The target is a type II restriction endonuclease from Enterobacterales, possibly a single domain of it.

Target sequence: MKAQNLKTACIKTLSKSELYDQREFNGVTALKNILGDENRVIETTFILRGSNVSCNASVTWYDARESHETRSEFRLYYESNPITELAVPGDNIVIGFDKKNIFTCILFKTNDEEHQGLIEQWTQIY

Starting antibody Fv, numbered sequentially along its heavy (H:) and light (L:) chains: VH: QVQLVQSGAEVKKPGASVKVSCKASGYTFTDYNIHWVRQAPGQGLEWVGWIIIRINLTFYAQKFRGRVTMTRDTSISTAYMELSRLRSDDTAVYYCARNFDSGTAFIIHYWGRGTLVTVSS VL: QAVLTQPPSVSGAPGQRVTISCTGSSSNIGAGNFVHWYQQLPGTAPKLLIYGNNNRPSGVPDRFSGSKSGTSASLAITGLQAEDEADYYCQSYDQSINGAVFGGGTQLTVL

This is the structural model for those sequences.
């Protein structure tokens, strides 16, 4: 498993809900340790692995249950972009900071040699 | 085809509030975001804030926090900016604007024609 | 009031090259954030001219170009034409406010 120059990262197989219904990533507790407890907007590099294709798009780290007295649920909302428009359920995504502290999302298509197979839960990687 | 149609000019007294509307057409309203930018007469552009339409989340420039509220009504594809406790230096043209198609929230591409708000002296 | 610093005015003769600088800080351009440029003709809303440091939207002539280095950016206009007489603004994301910041604007005069 190669994080491809990411310092702190996690990986998951993308679901239909994350791509088509919500346009956001859920259950990213591992990201809370690096993104914190406050809403923030992050300019992010999106990369298609196995190609020279990349783009920049904004993501928003936010508490989807901010009005709840005792519960919080941080989610990572992403703006539509050329890389995520190529994604289908079953593709893998790696999310983390690169060595220059630039927030980076790397898409691995199912036919990519580095795809790693099915990963049902967000998994921290190096 | 993307259009942002703003409400008409307003004249207000100091201490009042104003609510400017921005009706969007030609695209899926919830797929994009709305910035509010103002320009005082003879002066430059000043960002007021923005709203992420799909998740109803707002961020405001520091100088407007506590006085500005941005909302939207997805059933009529309309965004709103309300500015309270107006003072004479709030006299400006207020633009609504939509982000670019590439998914970058801070590339501001489609602009309304602006709404002049005059705070009477 | 402007967070990004631009010269108040620049001028050039038709056919010449002019540049407009844009200087930010560590919370915006210096954080690695992109720079965008807007052209504003008198009495009109701004128009996106350059995005993502050096990309042109459809319909913008290739004589407009942008660059970024460190905490600064530059808009270059070659083959200057009378129709280029306008105000020009740079803009970036500022992570300290989770929002956009603009330059003070540059009035370009074509001699």

All structures and binding outcomes here are predictions, untested by experiment.

The first design, H:N33M/G103A, was a much poorer predicted binder than the starting baseline. H:Asn33 had hydrogen-bonded to target Glu79, and H:Gly103 had made backbone-to-backbone hydrogen bonds with target Ser58 and Ser80. The mutant could not be placed reliably. Losing the amide or crowding the glycine's close approach could each have been responsible.

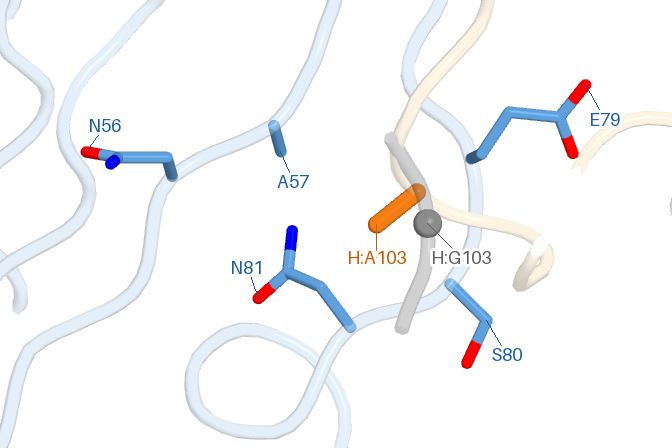
H:G103A near target Asn56, Ala57, Glu79, Ser80 and Asn81, with the old side chain gray, the new one orange and target residues blue. Only one of the repeated predictions is pictured each time, with dashes for its possible hydrogen bonds; the text counts only contacts that most of the models share.

H:N33K with L:N98Y was expected to reduce affinity sharply. Besides replacing the partner of target Glu79, it removed L:Asn98, which had lain against target Arg40 and hydrogen-bonded to the Val41 backbone. Both replacements were bulkier, but no dependable pose emerged to show whether either was crowded.

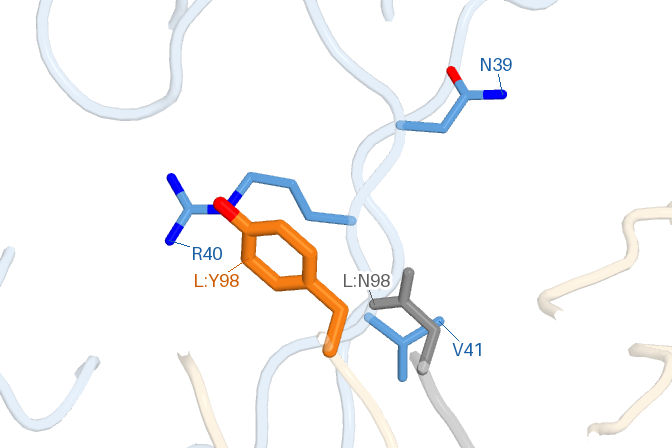
L:N98Y beside target Asn39, Arg40 and Val41.

H:F59L alone gave a far poorer predicted binder. The phenyl ring had covered target Asn39, Arg40 and Val41. The mutant's binding mode was uncertain, but a smaller, branched leucine probably could not replace that broad, flat surface.

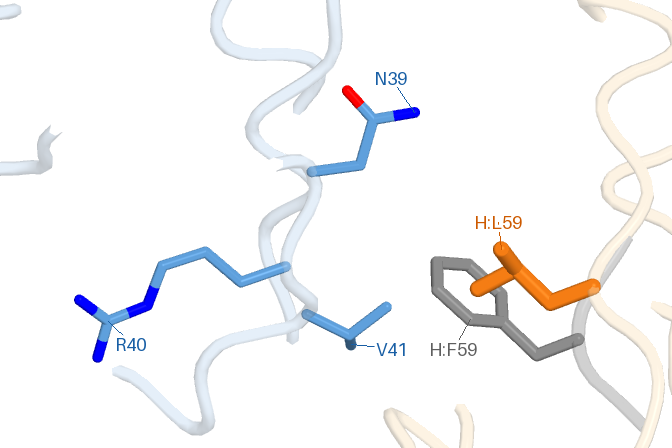
H:F59L with target Asn39, Arg40 and Val41.

For H:R54K/I55F, expected affinity fell steeply. H:Arg54 had touched target Tyr77 while close to the like-charged Arg23, and H:Ile55 had rested on target Tyr62 and Tyr77. No trustworthy complex resulted, leaving the two mutations' effects unresolved.

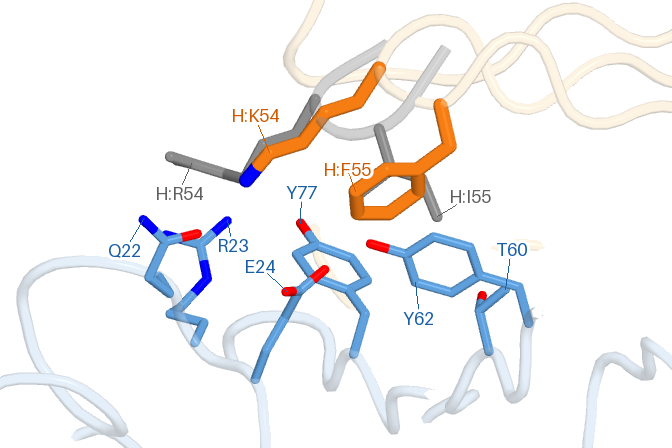
H:R54K/I55F near target Arg23, Tyr62 and Tyr77.

H:I55L/L57W was also a much poorer predicted binder. Both original residues had contacted target Tyr62, with H:Ile55 reaching target Tyr77 too. Altered branching or a large indole may have spoiled the fit, although the new contacts could not be established.

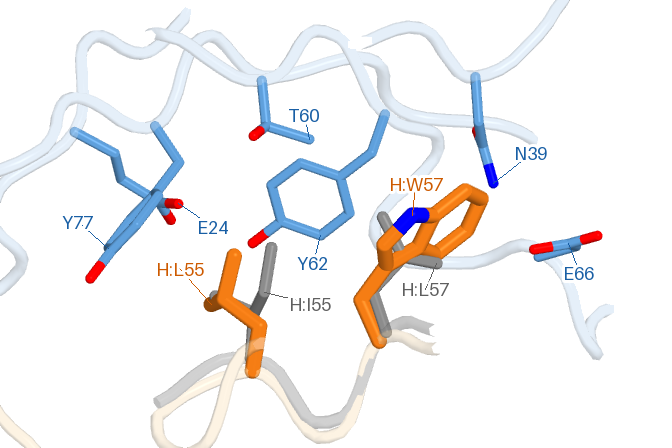
H:I55L/L57W laid onto the baseline pose, near target Thr60, Tyr62 and Tyr77.

H:S102G with L:Y93V was a better predicted binder and became the baseline. H:Ser102 had only grazed target Ser80 and Asn81, and glycine made no consistent contact. L:Val93 stayed against target Glu43 but lacked tyrosine's hydrogen bond to the Val41 backbone. Meanwhile, L:Asn98 gained packing on target Val41, and H:Phe59 left target Arg40. The interface may have settled differently, but neither mutation could be credited alone.

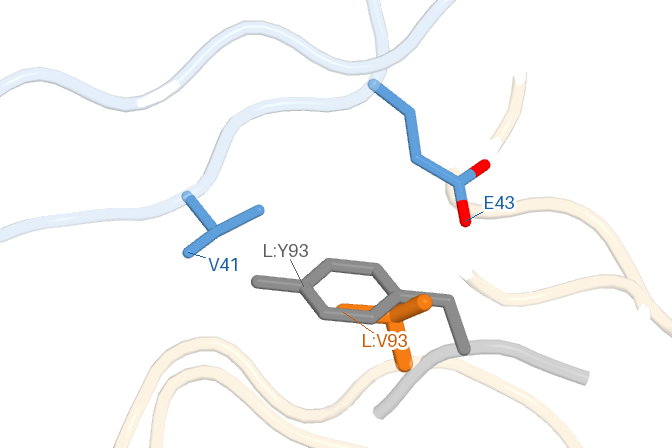
L:Y93V beside target Val41 and Glu43.

H:T104N was expected to enhance affinity and was carried forward. Threonine had scarcely reached target Asn56, whereas asparagine hydrogen-bonded to it. The amide, which extends farther and can both donate and accept, plausibly suited this polar patch.

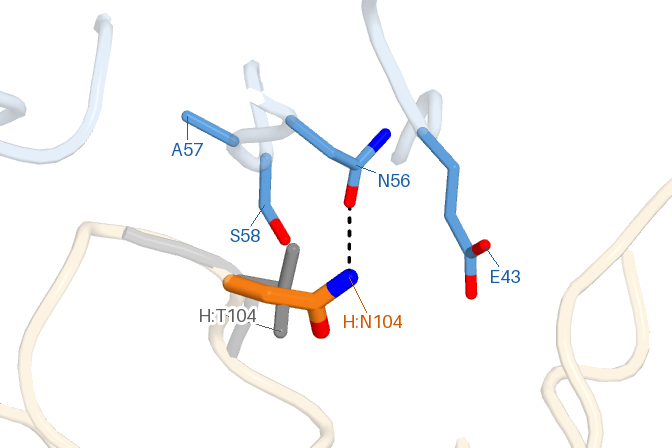
H:T104N among target Glu43, Asn56, Ala57 and Ser58.

H:R54W left predicted affinity about unchanged, so the baseline stood. Tryptophan kept the packing against target Arg23 and Tyr77, removed the positive charge beside Arg23 and hydrogen-bonded to the Gln22 backbone. These apparently favorable contacts did not explain the absence of a gain.

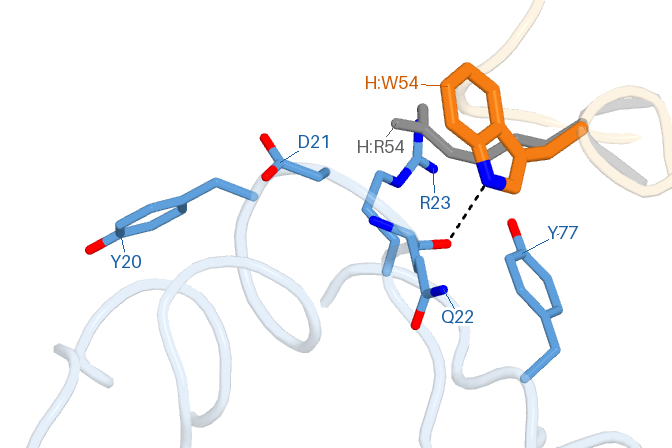
H:R54W near target Gln22, Arg23 and Tyr77.

H:N33D was a comparable predicted binder and was not retained. The hydrogen bond to target Glu79 gave way to neighboring negative charges, and H:Asn104 lost its bond to target Asn56. Why this cost so little was unclear, though aspartate did preserve asparagine's size and shape.

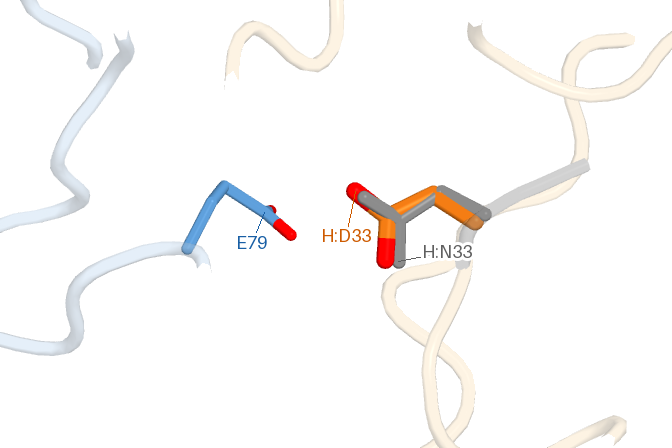
H:N33D beside target Glu79.

A large loss of expected affinity followed H:N33R/G102A. H:Asn33 had bonded to target Glu79, while H:Gly102 had skimmed target Asn56, Ala57 and Ser80 through Pro82. Arginine could in principle pair with glutamate, but no credible pose was found. Added bulk at either site may have interfered.

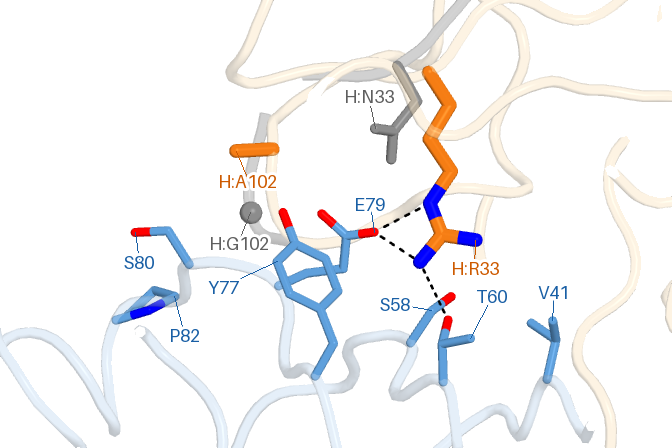
H:N33R/G102A near target Ser58, Glu79, Ser80 and Pro82.

H:N33R/I55T likewise made a far poorer predicted binder, with no reliable placement. It again enlarged the partner of target Glu79, and it substituted a smaller, polar residue for the isoleucine against target Tyr62 and Tyr77. Either change could have done the damage.

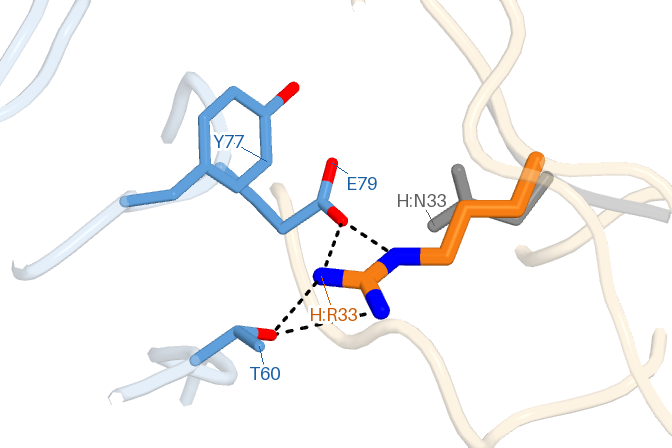
H:N33R with target Thr60, Tyr77 and Glu79.

H:I52K/F59L was expected to reduce affinity greatly. H:Lys52 retained isoleucine's packing on target Thr60 and Tyr77, adding a hydrogen bond to Thr60 and a salt bridge to Glu79. However, H:Leu59 touched only target Val41, where phenylalanine had also reached Asn39 and Thr60, and L:Asn98 lost its packing against target Arg40 and Val41. H:F59L had already been harmful alone, so lysine's own effect remained unknown.

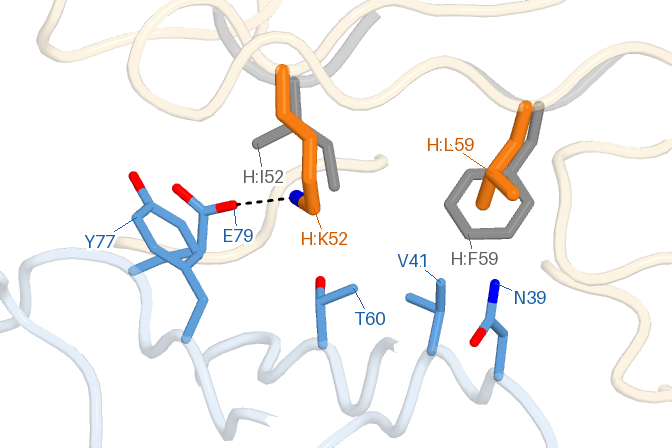
H:I52K/F59L among target Asn39, Val41, Thr60, Tyr77 and Glu79.

Combining H:R54W with L:V93L produced a better predicted binder, which became the baseline. Tryptophan again bonded to the target Gln22 backbone and lay against Arg23 and Tyr77, while leucine, like valine, contacted target Glu43. Since H:R54W alone had been neutral on the same baseline, the gain pointed to L:Leu93, by itself or together with tryptophan. Its longer side chain may have fitted Glu43 more closely.

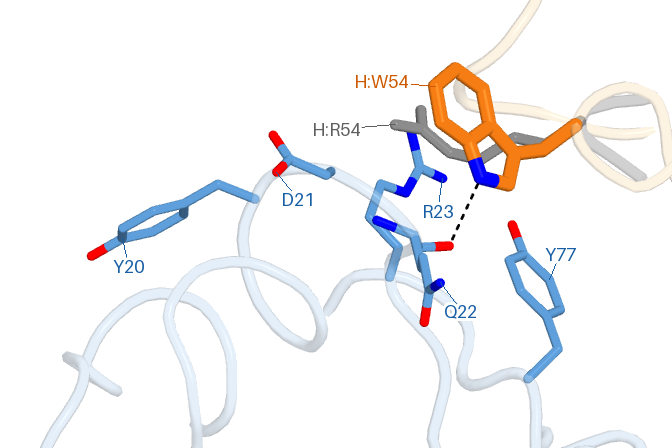
H:R54W alongside target Tyr20, Asp21, Gln22, Arg23 and Tyr77.

With H:W54K, expected affinity hardly moved, and tryptophan stayed. Lysine kept contact with target Tyr77 but gave up the Gln22 bond and Arg23 packing, suggesting that those two interactions contributed little.

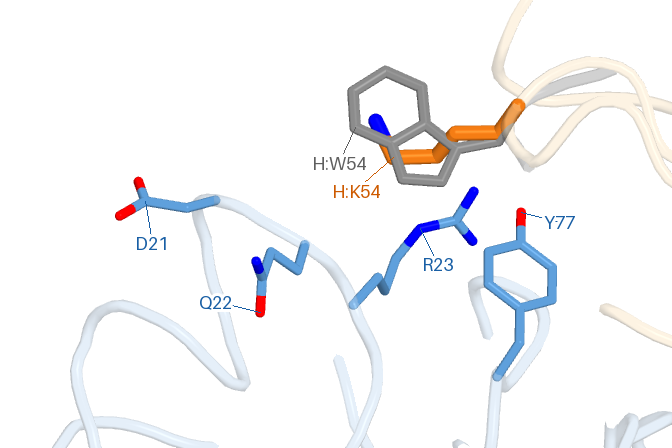
H:W54K near target Asp21, Gln22, Arg23 and Tyr77.

H:D31G was an equivalent predicted binder and was not adopted. Aspartate's salt bridge to target Arg23 was replaced by glancing contacts with Arg23 and Glu79. The ion pair may have barely repaid the cost of shedding water.

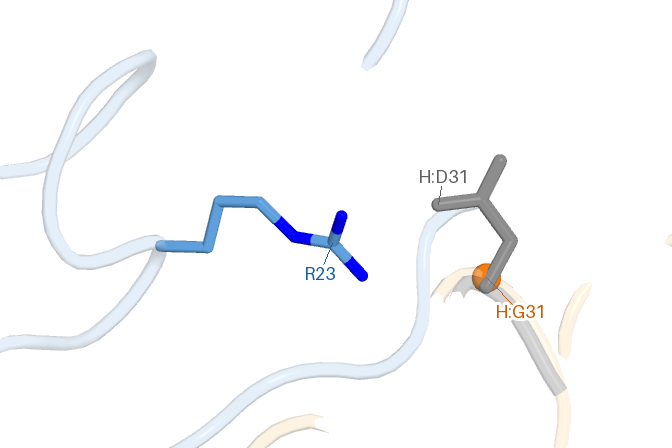
H:D31G beside target Arg23.

H:W54M/F59L was a poorer predicted binder. Methionine retained only target Tyr77, losing Gln22 and Arg23, while leucine merely brushed target Val41 in place of the ring's packing on Asn39, Val41 and Thr60. Given the tolerance seen at H:54, H:F59L was the likelier cause.

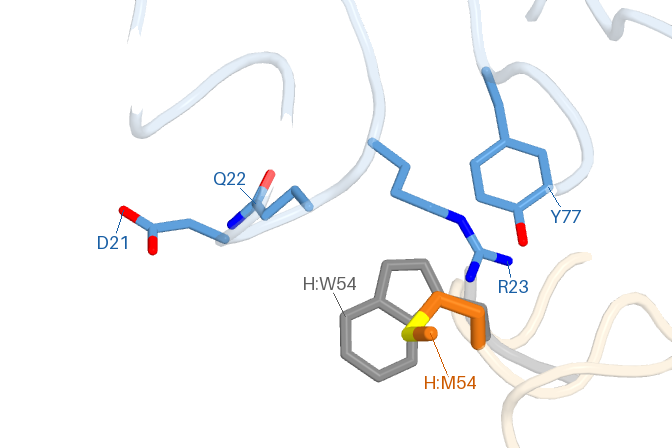
H:W54M with target Asp21, Gln22, Arg23 and Tyr77.

H:D31Y made no appreciable difference to predicted affinity, and the baseline was kept. Tyrosine lay against target Arg23 instead of forming a salt bridge, again suggesting that the charge was dispensable.

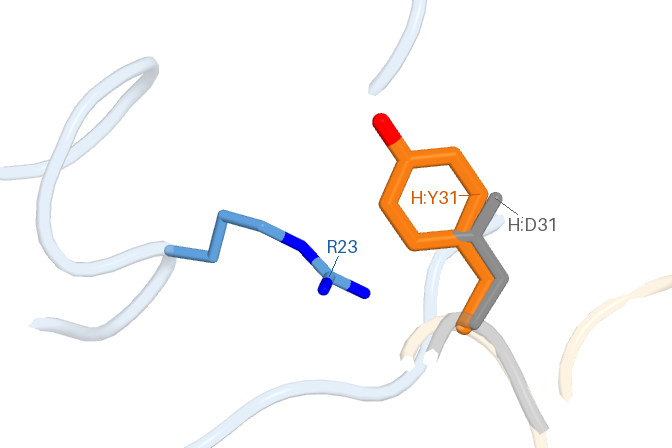
H:D31Y next to target Arg23.

The best design overall carried H:R54W/S102G/T104N and L:Y93L. It was a far better predicted binder than the start, with a confidently modelled interface.

Final sequence: VH: QVQLVQSGAEVKKPGASVKVSCKASGYTFTDYNIHWVRQAPGQGLEWVGWIIIWINLTFYAQKFRGRVTMTRDTSISTAYMELSRLRSDDTAVYYCARNFDGGNAFIIHYWGRGTLVTVSS VL: QAVLTQPPSVSGAPGQRVTISCTGSSSNIGAGNFVHWYQQLPGTAPKLLIYGNNNRPSGVPDRFSGSKSGTSASLAITGLQAEDEADYYCQSLDQSINGAVFGGGTQLTVL

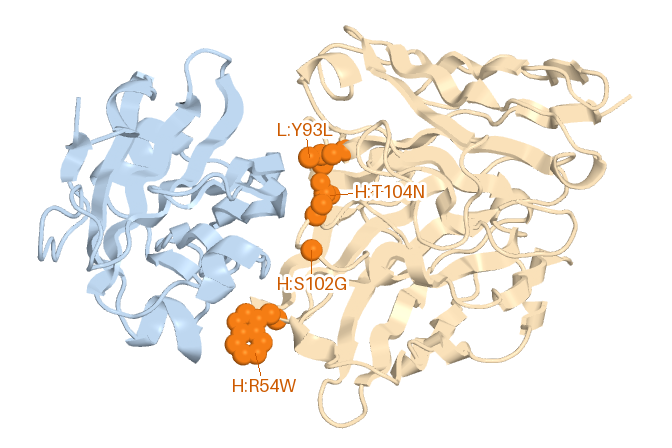
The whole final complex, with the target pale blue, the binder pale orange and side chains that differ from the start as orange spheres.

Taken together, the predictions favored nonpolar coverage of the target's strands. The clearest case was the aromatic H:Phe59 over target Asn39, Val41 and Thr60, since every design with leucine there lost ground. H:Ile52, H:Ile55 and H:Leu57 supplied aliphatic packing across target Thr60, Tyr62 and Tyr77 and appeared worth keeping, although they were changed only in double mutants. H:Trp50 and H:Phe106 also covered target Val41 but were never varied.

Around that core, the predictions favored compact residues. H:33 accepted asparagine or aspartate, while every design with a longer side chain there fared badly, always alongside a second mutation. The preferred heavy-chain loop had glycines at H:102 and H:103, backbone bonds from H:Gly103 and H:Ala105 to target Ser58, and an amide at H:104, whose target partner was Glu43 in the final model rather than Asn56. Leucine suited L:93 against target Glu43, and L:Asn98 bonded to the target backbone at Asn39 and Val41.

H:31 and H:54, near target Arg23, tolerated varied chemistry. The predictions argued against shrinking H:Phe59, and more tentatively against enlarging H:Asn33 or the loop glycines. They gave no reason to trade well-fitted packing for an extra salt bridge.